An isoleucine on an exposed strand sits in the middle of the site considered here, with the loops of a nanobody closing around it. The target is a putative type IV pilus assembly PilZ protein from Desulfobacterales. All structures and binding outcomes below are a model's predictions, and none has been measured in an experiment.

Target sequence: MRPDERRKYPRIKTDNLMSYACTDDTGQELNQGIGTALDISQGGLLLESHSPIEAKKILLTFIDPDNEFFEINGEIAYCKEIKTGMFQTGIRFSENNKNIRKAIVSIVKTYNVQKQSEK

Starting nanobody: QVQLQESGGGLVQAGGSLRLSCAASGHTSSISAVGWFRQAPGKEREFVGAIIWATGATSYADSVKDRFTISRDNAKNTVYLEMNNLKPEDTAVYYCAATTASYGSLTDPDGYDYWGQGTQVTVSS

Predicted starting complex, target first:
Amino acid sequence: MRPDERRKYPRIKTDNLMSYACTDDTGQELNQGIGTALDISQGGLLLESHSPIEAKKILLTFIDPDNEFFEINGEIAYCKEIKTGMFQTGIRFSENNKNIRKAIVSIVKTYNVQKQSEK
Amino acid sequence: QVQLQESGGGLVQAGGSLRLSCAASGHTSSISAVGWFRQAPGKEREFVGAIIWATGATSYADSVKDRFTISRDNAKNTVYLEMNNLKPEDTAVYYCAATTASYGSLTDPDGYDYWGQGTQVTVSS
């Protein structure tokens, strides 16, 4: 099945700041960093960062405008250097549950706040 | 309204270390991230690194990766830039900056709402 034939959820464009922490198969933390979510759906997220992300598992954390914490567990599908010093990482969410839906609602809320300040 | 004040700059020999401080006051609960920038004479302001206020996650420019470390002391509302293995090309005025936005790019100076006055770091050979 081709990737475009497997898309089951609409992708919402964003530029939300994301904190990340990566772990190996034993749960040991490998690295951490900051990235920008370029899009999100119920099934996954595209993360842009200035460092490569070489791990299997990733914990994404962000804060909405109301200072509420959100955490998303995912698995790294691919990481590609799109130009010198810039990486894009495809992340598939581990579960499609209430926490993912709440995170998406929060990202939509941030987008609406951003759009209002631009007008 | 957030006020930022840098301190800790000075003269140091190549290979040496300095720790800069960025003390935040005012409405510090609104801070989303703090960035460090530097500006050498005749050059544009350059991104050094950033920290997400609430999570402590950090990111660095390639030129300072593995030599510089950013940290936060939550109790003091202070962000630190620990600079090790300093080189003459690190000579610059160093600025801390804060943004209240939870979106955008942390490497772009235009994304920061509040700026400190700057502190001079001079690395002699």

Residues are numbered sequentially along each chain, not by an antibody scheme. The isoleucine is target I34, and binder I52 and S59 in CDR2 rest against it, as does L106 in CDR3. The backbone of CDR3 also hydrogen bonds to that of target D15 and L17. Each round alters the working design, the best found so far, and is judged against it.

Round 1 makes the substitution L106K, which is predicted to be severely damaging. Binder L106 lies against target L17 and I34, whereas the lysine variant cannot be placed reliably on the target. Burying a charge in this hydrophobic patch is probably too costly, and the leucine stays.

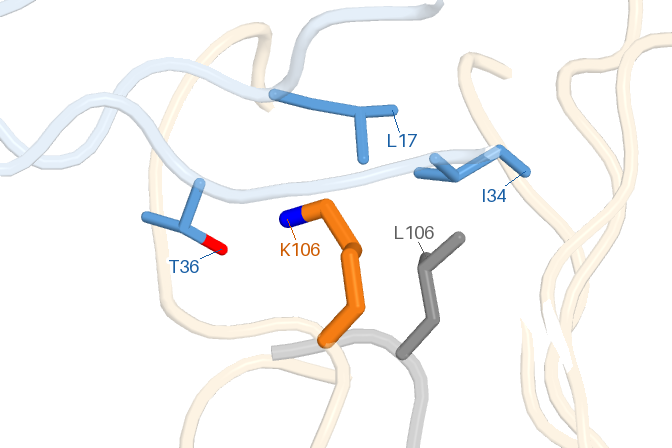
L106K beside target L17, I34 and T36, with the old side chain gray, the new one orange and target residues blue. Throughout, dashed lines are the polar contacts of just the one model drawn; a bond that most other predictions lack is treated as absent in the text.

Round 2 tries A101S/S102L in CDR3, and the modelled interface improves. Position 101 only grazes target L17 before and after. Position 102 keeps its backbone hydrogen bond to L17, and the leucine now reaches target D64 and P65. The added packing is a plausible cause, although this round alone cannot separate the substitutions. Both enter the working design.

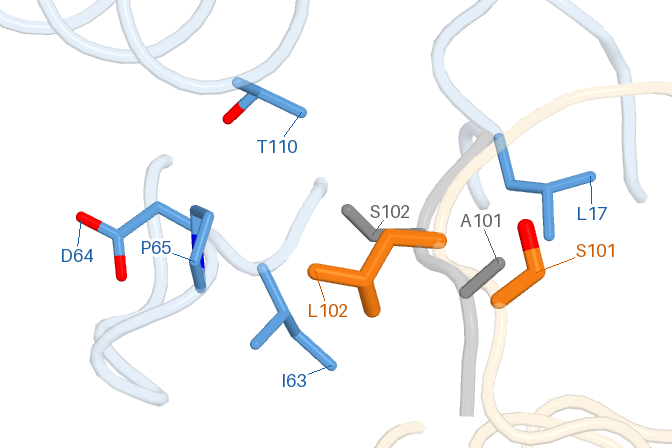
A101S/S102L with target L17, I63, D64, P65 and T110.

Round 3 introduces T58V in CDR2, and the variant is expected to be a weaker binder. Threonine hydrogen bonds to target Q32 through both backbone and side chain. Valine has nearly the same shape but no hydroxyl, and keeps only the backbone bond. This suggests that the polar contact matters, and T58 is retained.

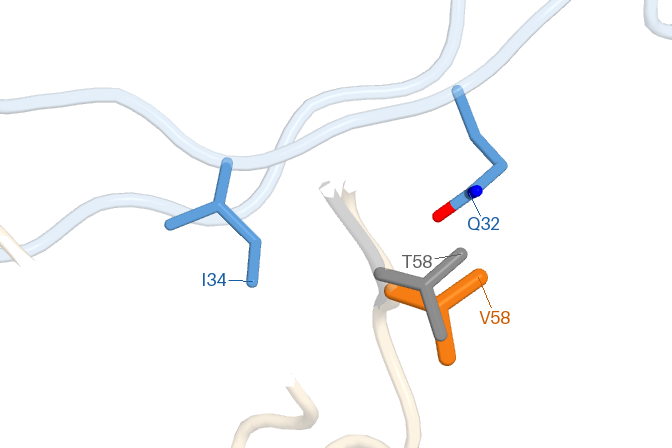
T58V with target Q32 and I34.

In round 4, L102W is predicted to be harmful. The backbone bond to target L17 survives, but tryptophan leans on target I63 in place of D64 and P65. The broad, rigid ring seems to fit poorly where leucine sits, so leucine remains.

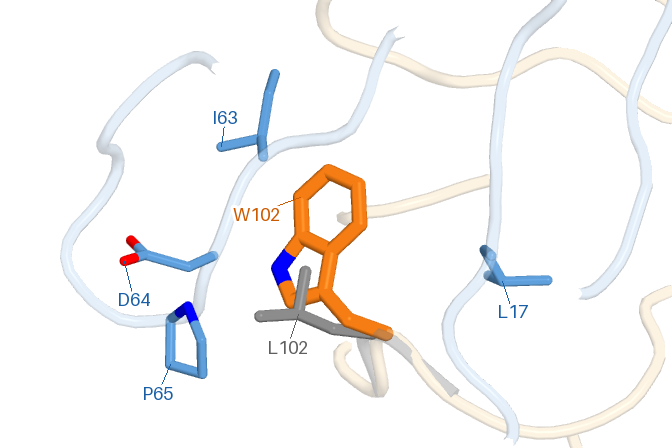
L102W with target L17, I63, D64 and P65.

Round 5 tests G104W in CDR3, which leaves the nanobody far less likely to bind, by the model. The glycine backbone hydrogen bonds to the backbone of target D15 and to T36; with tryptophan, no dependable complex emerges. Such a close approach probably leaves no room for a bulky side chain, and glycine is kept.

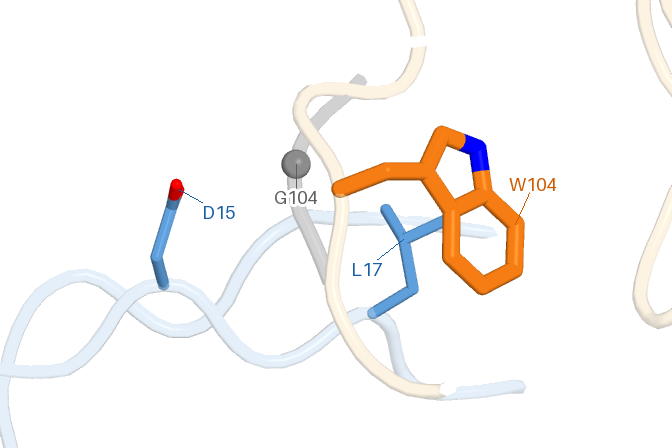
G104W with target D15 and L17.

Round 6 makes the reversion L102S, and the modelled interface deteriorates. The nanobody shifts, so that position 102 leaves target L17, D64 and P65 and bonds through its backbone to target E71 and N99. Since S101 is still present, this comparison isolates the leucine and supports its part in the gain of round 2. L102 stays.

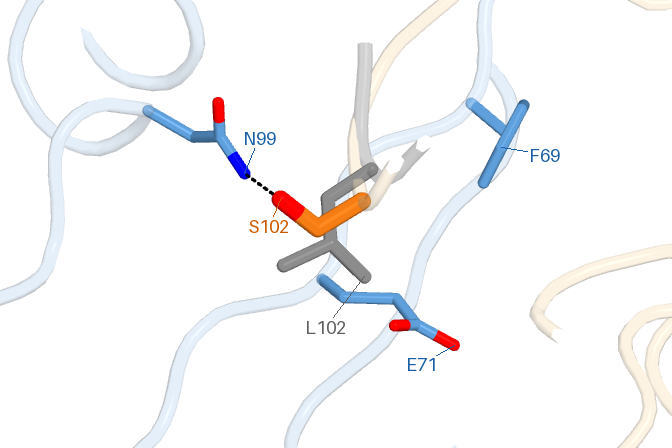
L102S with target F69, E71 and N99, the old binder laid onto the new pose.

In round 7, S101D is predicted to be very harmful. Serine merely brushes target L17, yet the aspartate variant has no convincing placement. The contacts do not explain so large a loss, though the charge might disturb the loop. The substitution is dropped.

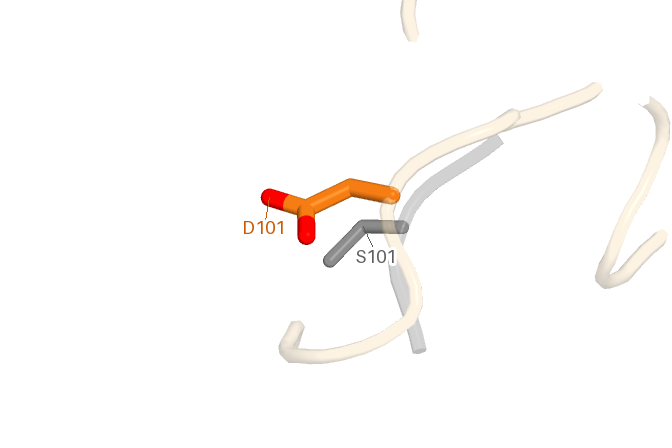
S101D laid onto the earlier design's pose, with no target residue close enough to draw.

Round 8 brings Y103L to CDR3, and the result is expected to be a stronger binder. Tyrosine touches target D15, T110 and Q114; leucine keeps these neighbours and adds N16 and Y111. Binder S101 and the backbone of L102 also gain hydrogen bonds to target Q114. The smaller side chain may let the loop settle closer to the helix carrying that glutamine. L103 is carried forward.

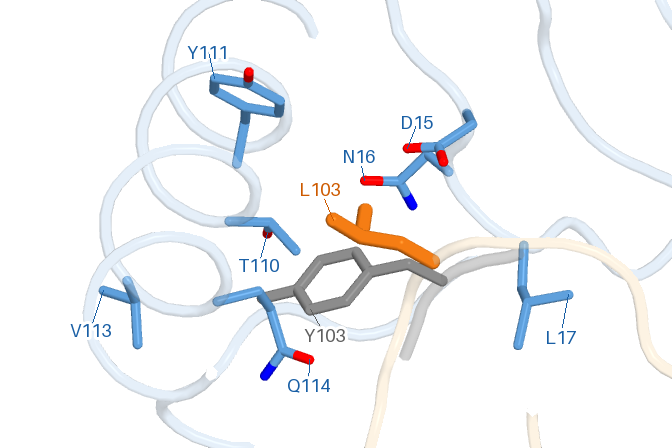
Y103L with target D15, N16, L17, T110, Y111, V113 and Q114.

Round 9 tries A50T in CDR2, and the modelled interface deteriorates sharply. Alanine makes only glancing contact with target I34, and with threonine the model finds no trustworthy arrangement. That slight contact offers little explanation, but a branched side chain may crowd its neighbours within the binder. A50 stays.

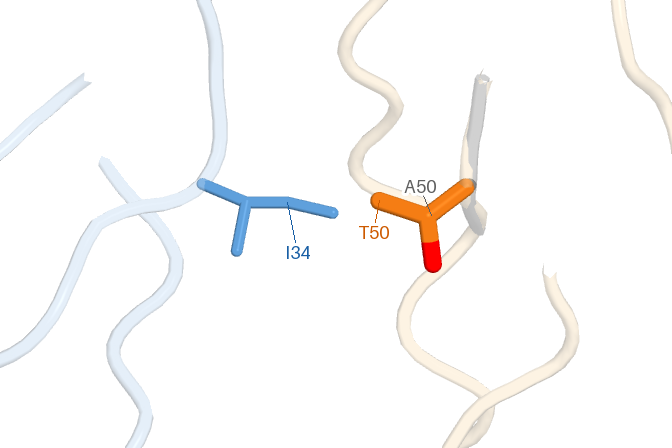
A50T near target I34, laid onto the earlier design's pose.

Round 10 combines S101E/L102K, a pair predicted to be highly damaging. The nanobody docks differently: position 101 loses its hydrogen bond to target Q114 and just skims F69, while position 102 trades target L17, D64, P65, T110 and Q114 for a backbone bond to E71. Long, charged side chains may not suit this snug stretch, but neither can be blamed alone. Both are discarded.

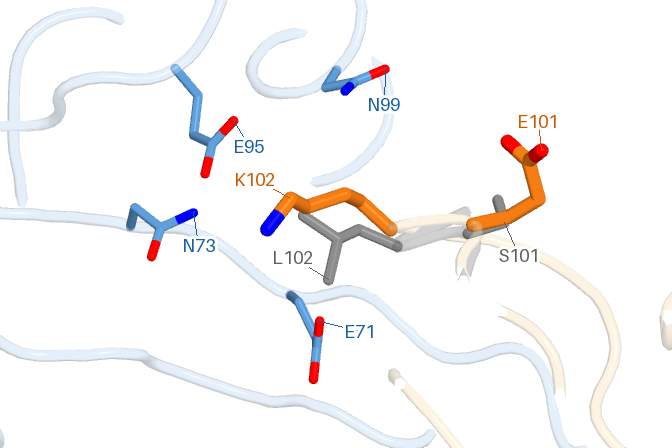
S101E/L102K with target E71, N73, E95 and N99, the old binder laid onto the new pose.

With T55I/G104P in round 11, the design is much less likely to bind, by the model, and no reliable complex forms. Isoleucine lacks the hydroxyl with which T55, in CDR2, bonds to target S19 while resting on F69. Proline restricts the backbone and removes its amide hydrogen, just where G104 bonds to target D15 and T36. Either could be responsible, and neither is kept.

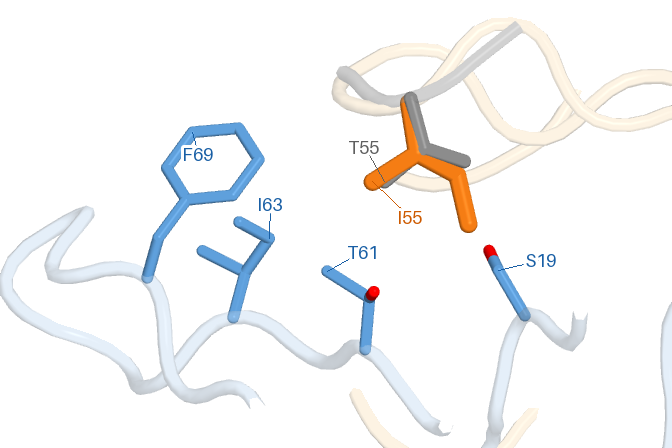
T55I with target S19, T61, I63 and F69, laid onto the earlier design's pose.

Round 12 tests L103G, which is expected to give a far weaker binder. Leucine spans from target D15 and N16 to helix residues T110, Y111 and Q114, and without it the docking becomes uncertain. Glycine probably leaves a gap and loosens the loop, so L103 remains.

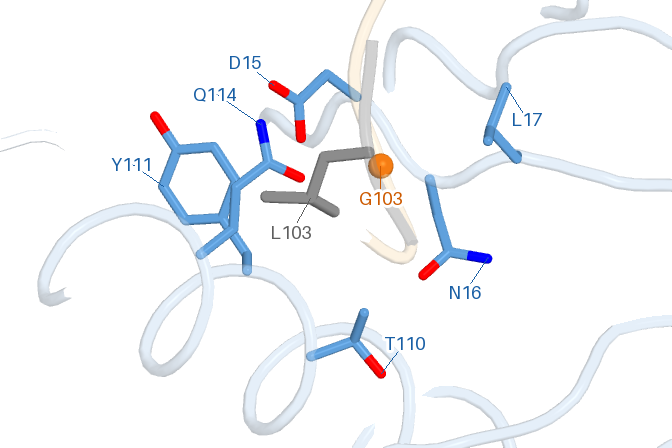
L103G with target D15, N16, L17, T110, Y111 and Q114.

In round 13, A50Y/A54L in CDR2 is predicted to be severely harmful. Binder A50 sits at the edge of target I34 and A54 lies on target I63, but the variant cannot be positioned with confidence. Crowding would agree with round 9, although the effect of A54L alone is unknown. Both alanines stay.

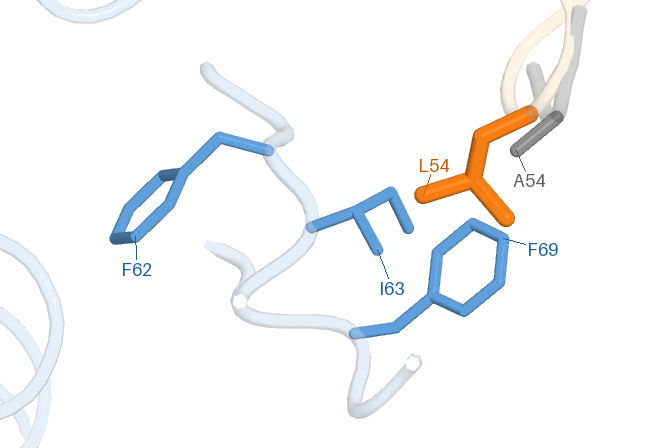
A54L with target F62, I63 and F69, laid onto the earlier design's pose.

Round 14 introduces S59D in CDR2, which is predicted to be advantageous. Serine simply rests on target I34. Aspartate also meets target G33 and H50, and hydrogen bonds to H50 and the I34 backbone, while binder framework residue D62 gains a bond to target S51. The carboxylate appears to suit this spot because hydrogen bond donors are within reach. D59 joins the working design.

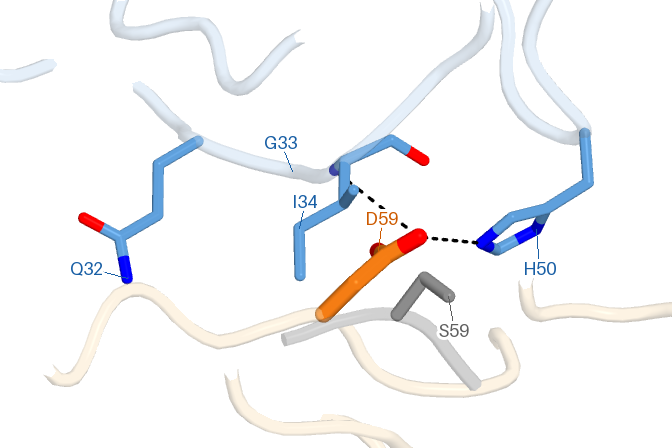
S59D with target Q32, G33, I34 and H50.

In round 15, T55N is predicted to be tolerated, with essentially no change. In the current working design, threonine lies against target I63 and F69. Asparagine keeps F69, loses I63 and hydrogen bonds to target S19, apparently an even trade. T55 is retained.

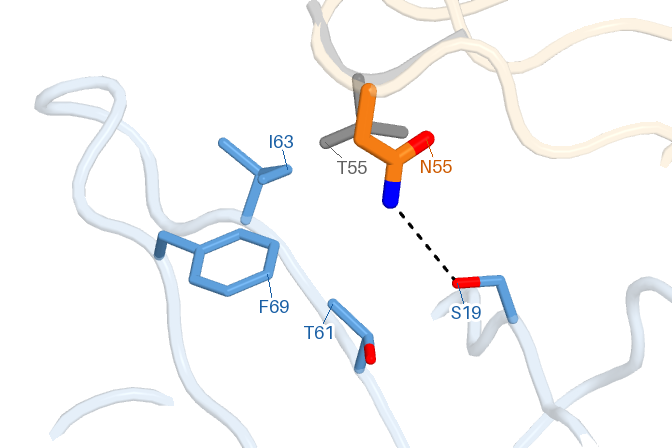
T55N with target S19, T61, I63 and F69.

The best design overall carries S59D/A101S/S102L/Y103L. Its interface is modelled with confidence, and it is expected to be a much stronger binder than the starting nanobody.

Final nanobody: QVQLQESGGGLVQAGGSLRLSCAASGHTSSISAVGWFRQAPGKEREFVGAIIWATGATDYADSVKDRFTISRDNAKNTVYLEMNNLKPEDTAVYYCAATTSLLGSLTDPDGYDYWGQGTQVTVSS

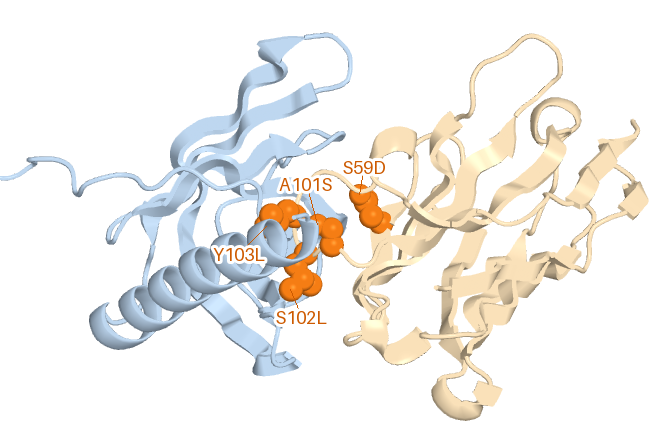
The final complex, target pale blue and binder pale orange, with the side chains of S59D/A101S/S102L/Y103L as orange spheres.

Against this target, the predictions favor a CDR3 that pairs its backbone with target D15 and L17 and presents medium-sized hydrophobic side chains. Leucine serves at binder position 102 against target D64 and P65, at 103 against the helix around Y111 and Q114, and at 106 over L17 and I34, with glycine at 104 allowing a close approach. In CDR2 they favor polar groups with partners: a hydroxyl at 58 for target Q32, and aspartate at 59 for target H50 and the I34 backbone. Binder position 55 accepts threonine or asparagine. They disfavor lysine at 106, an acid at 101, added bulk at 50 or 104, either serine or tryptophan at 102, and removal of the side chain at 103.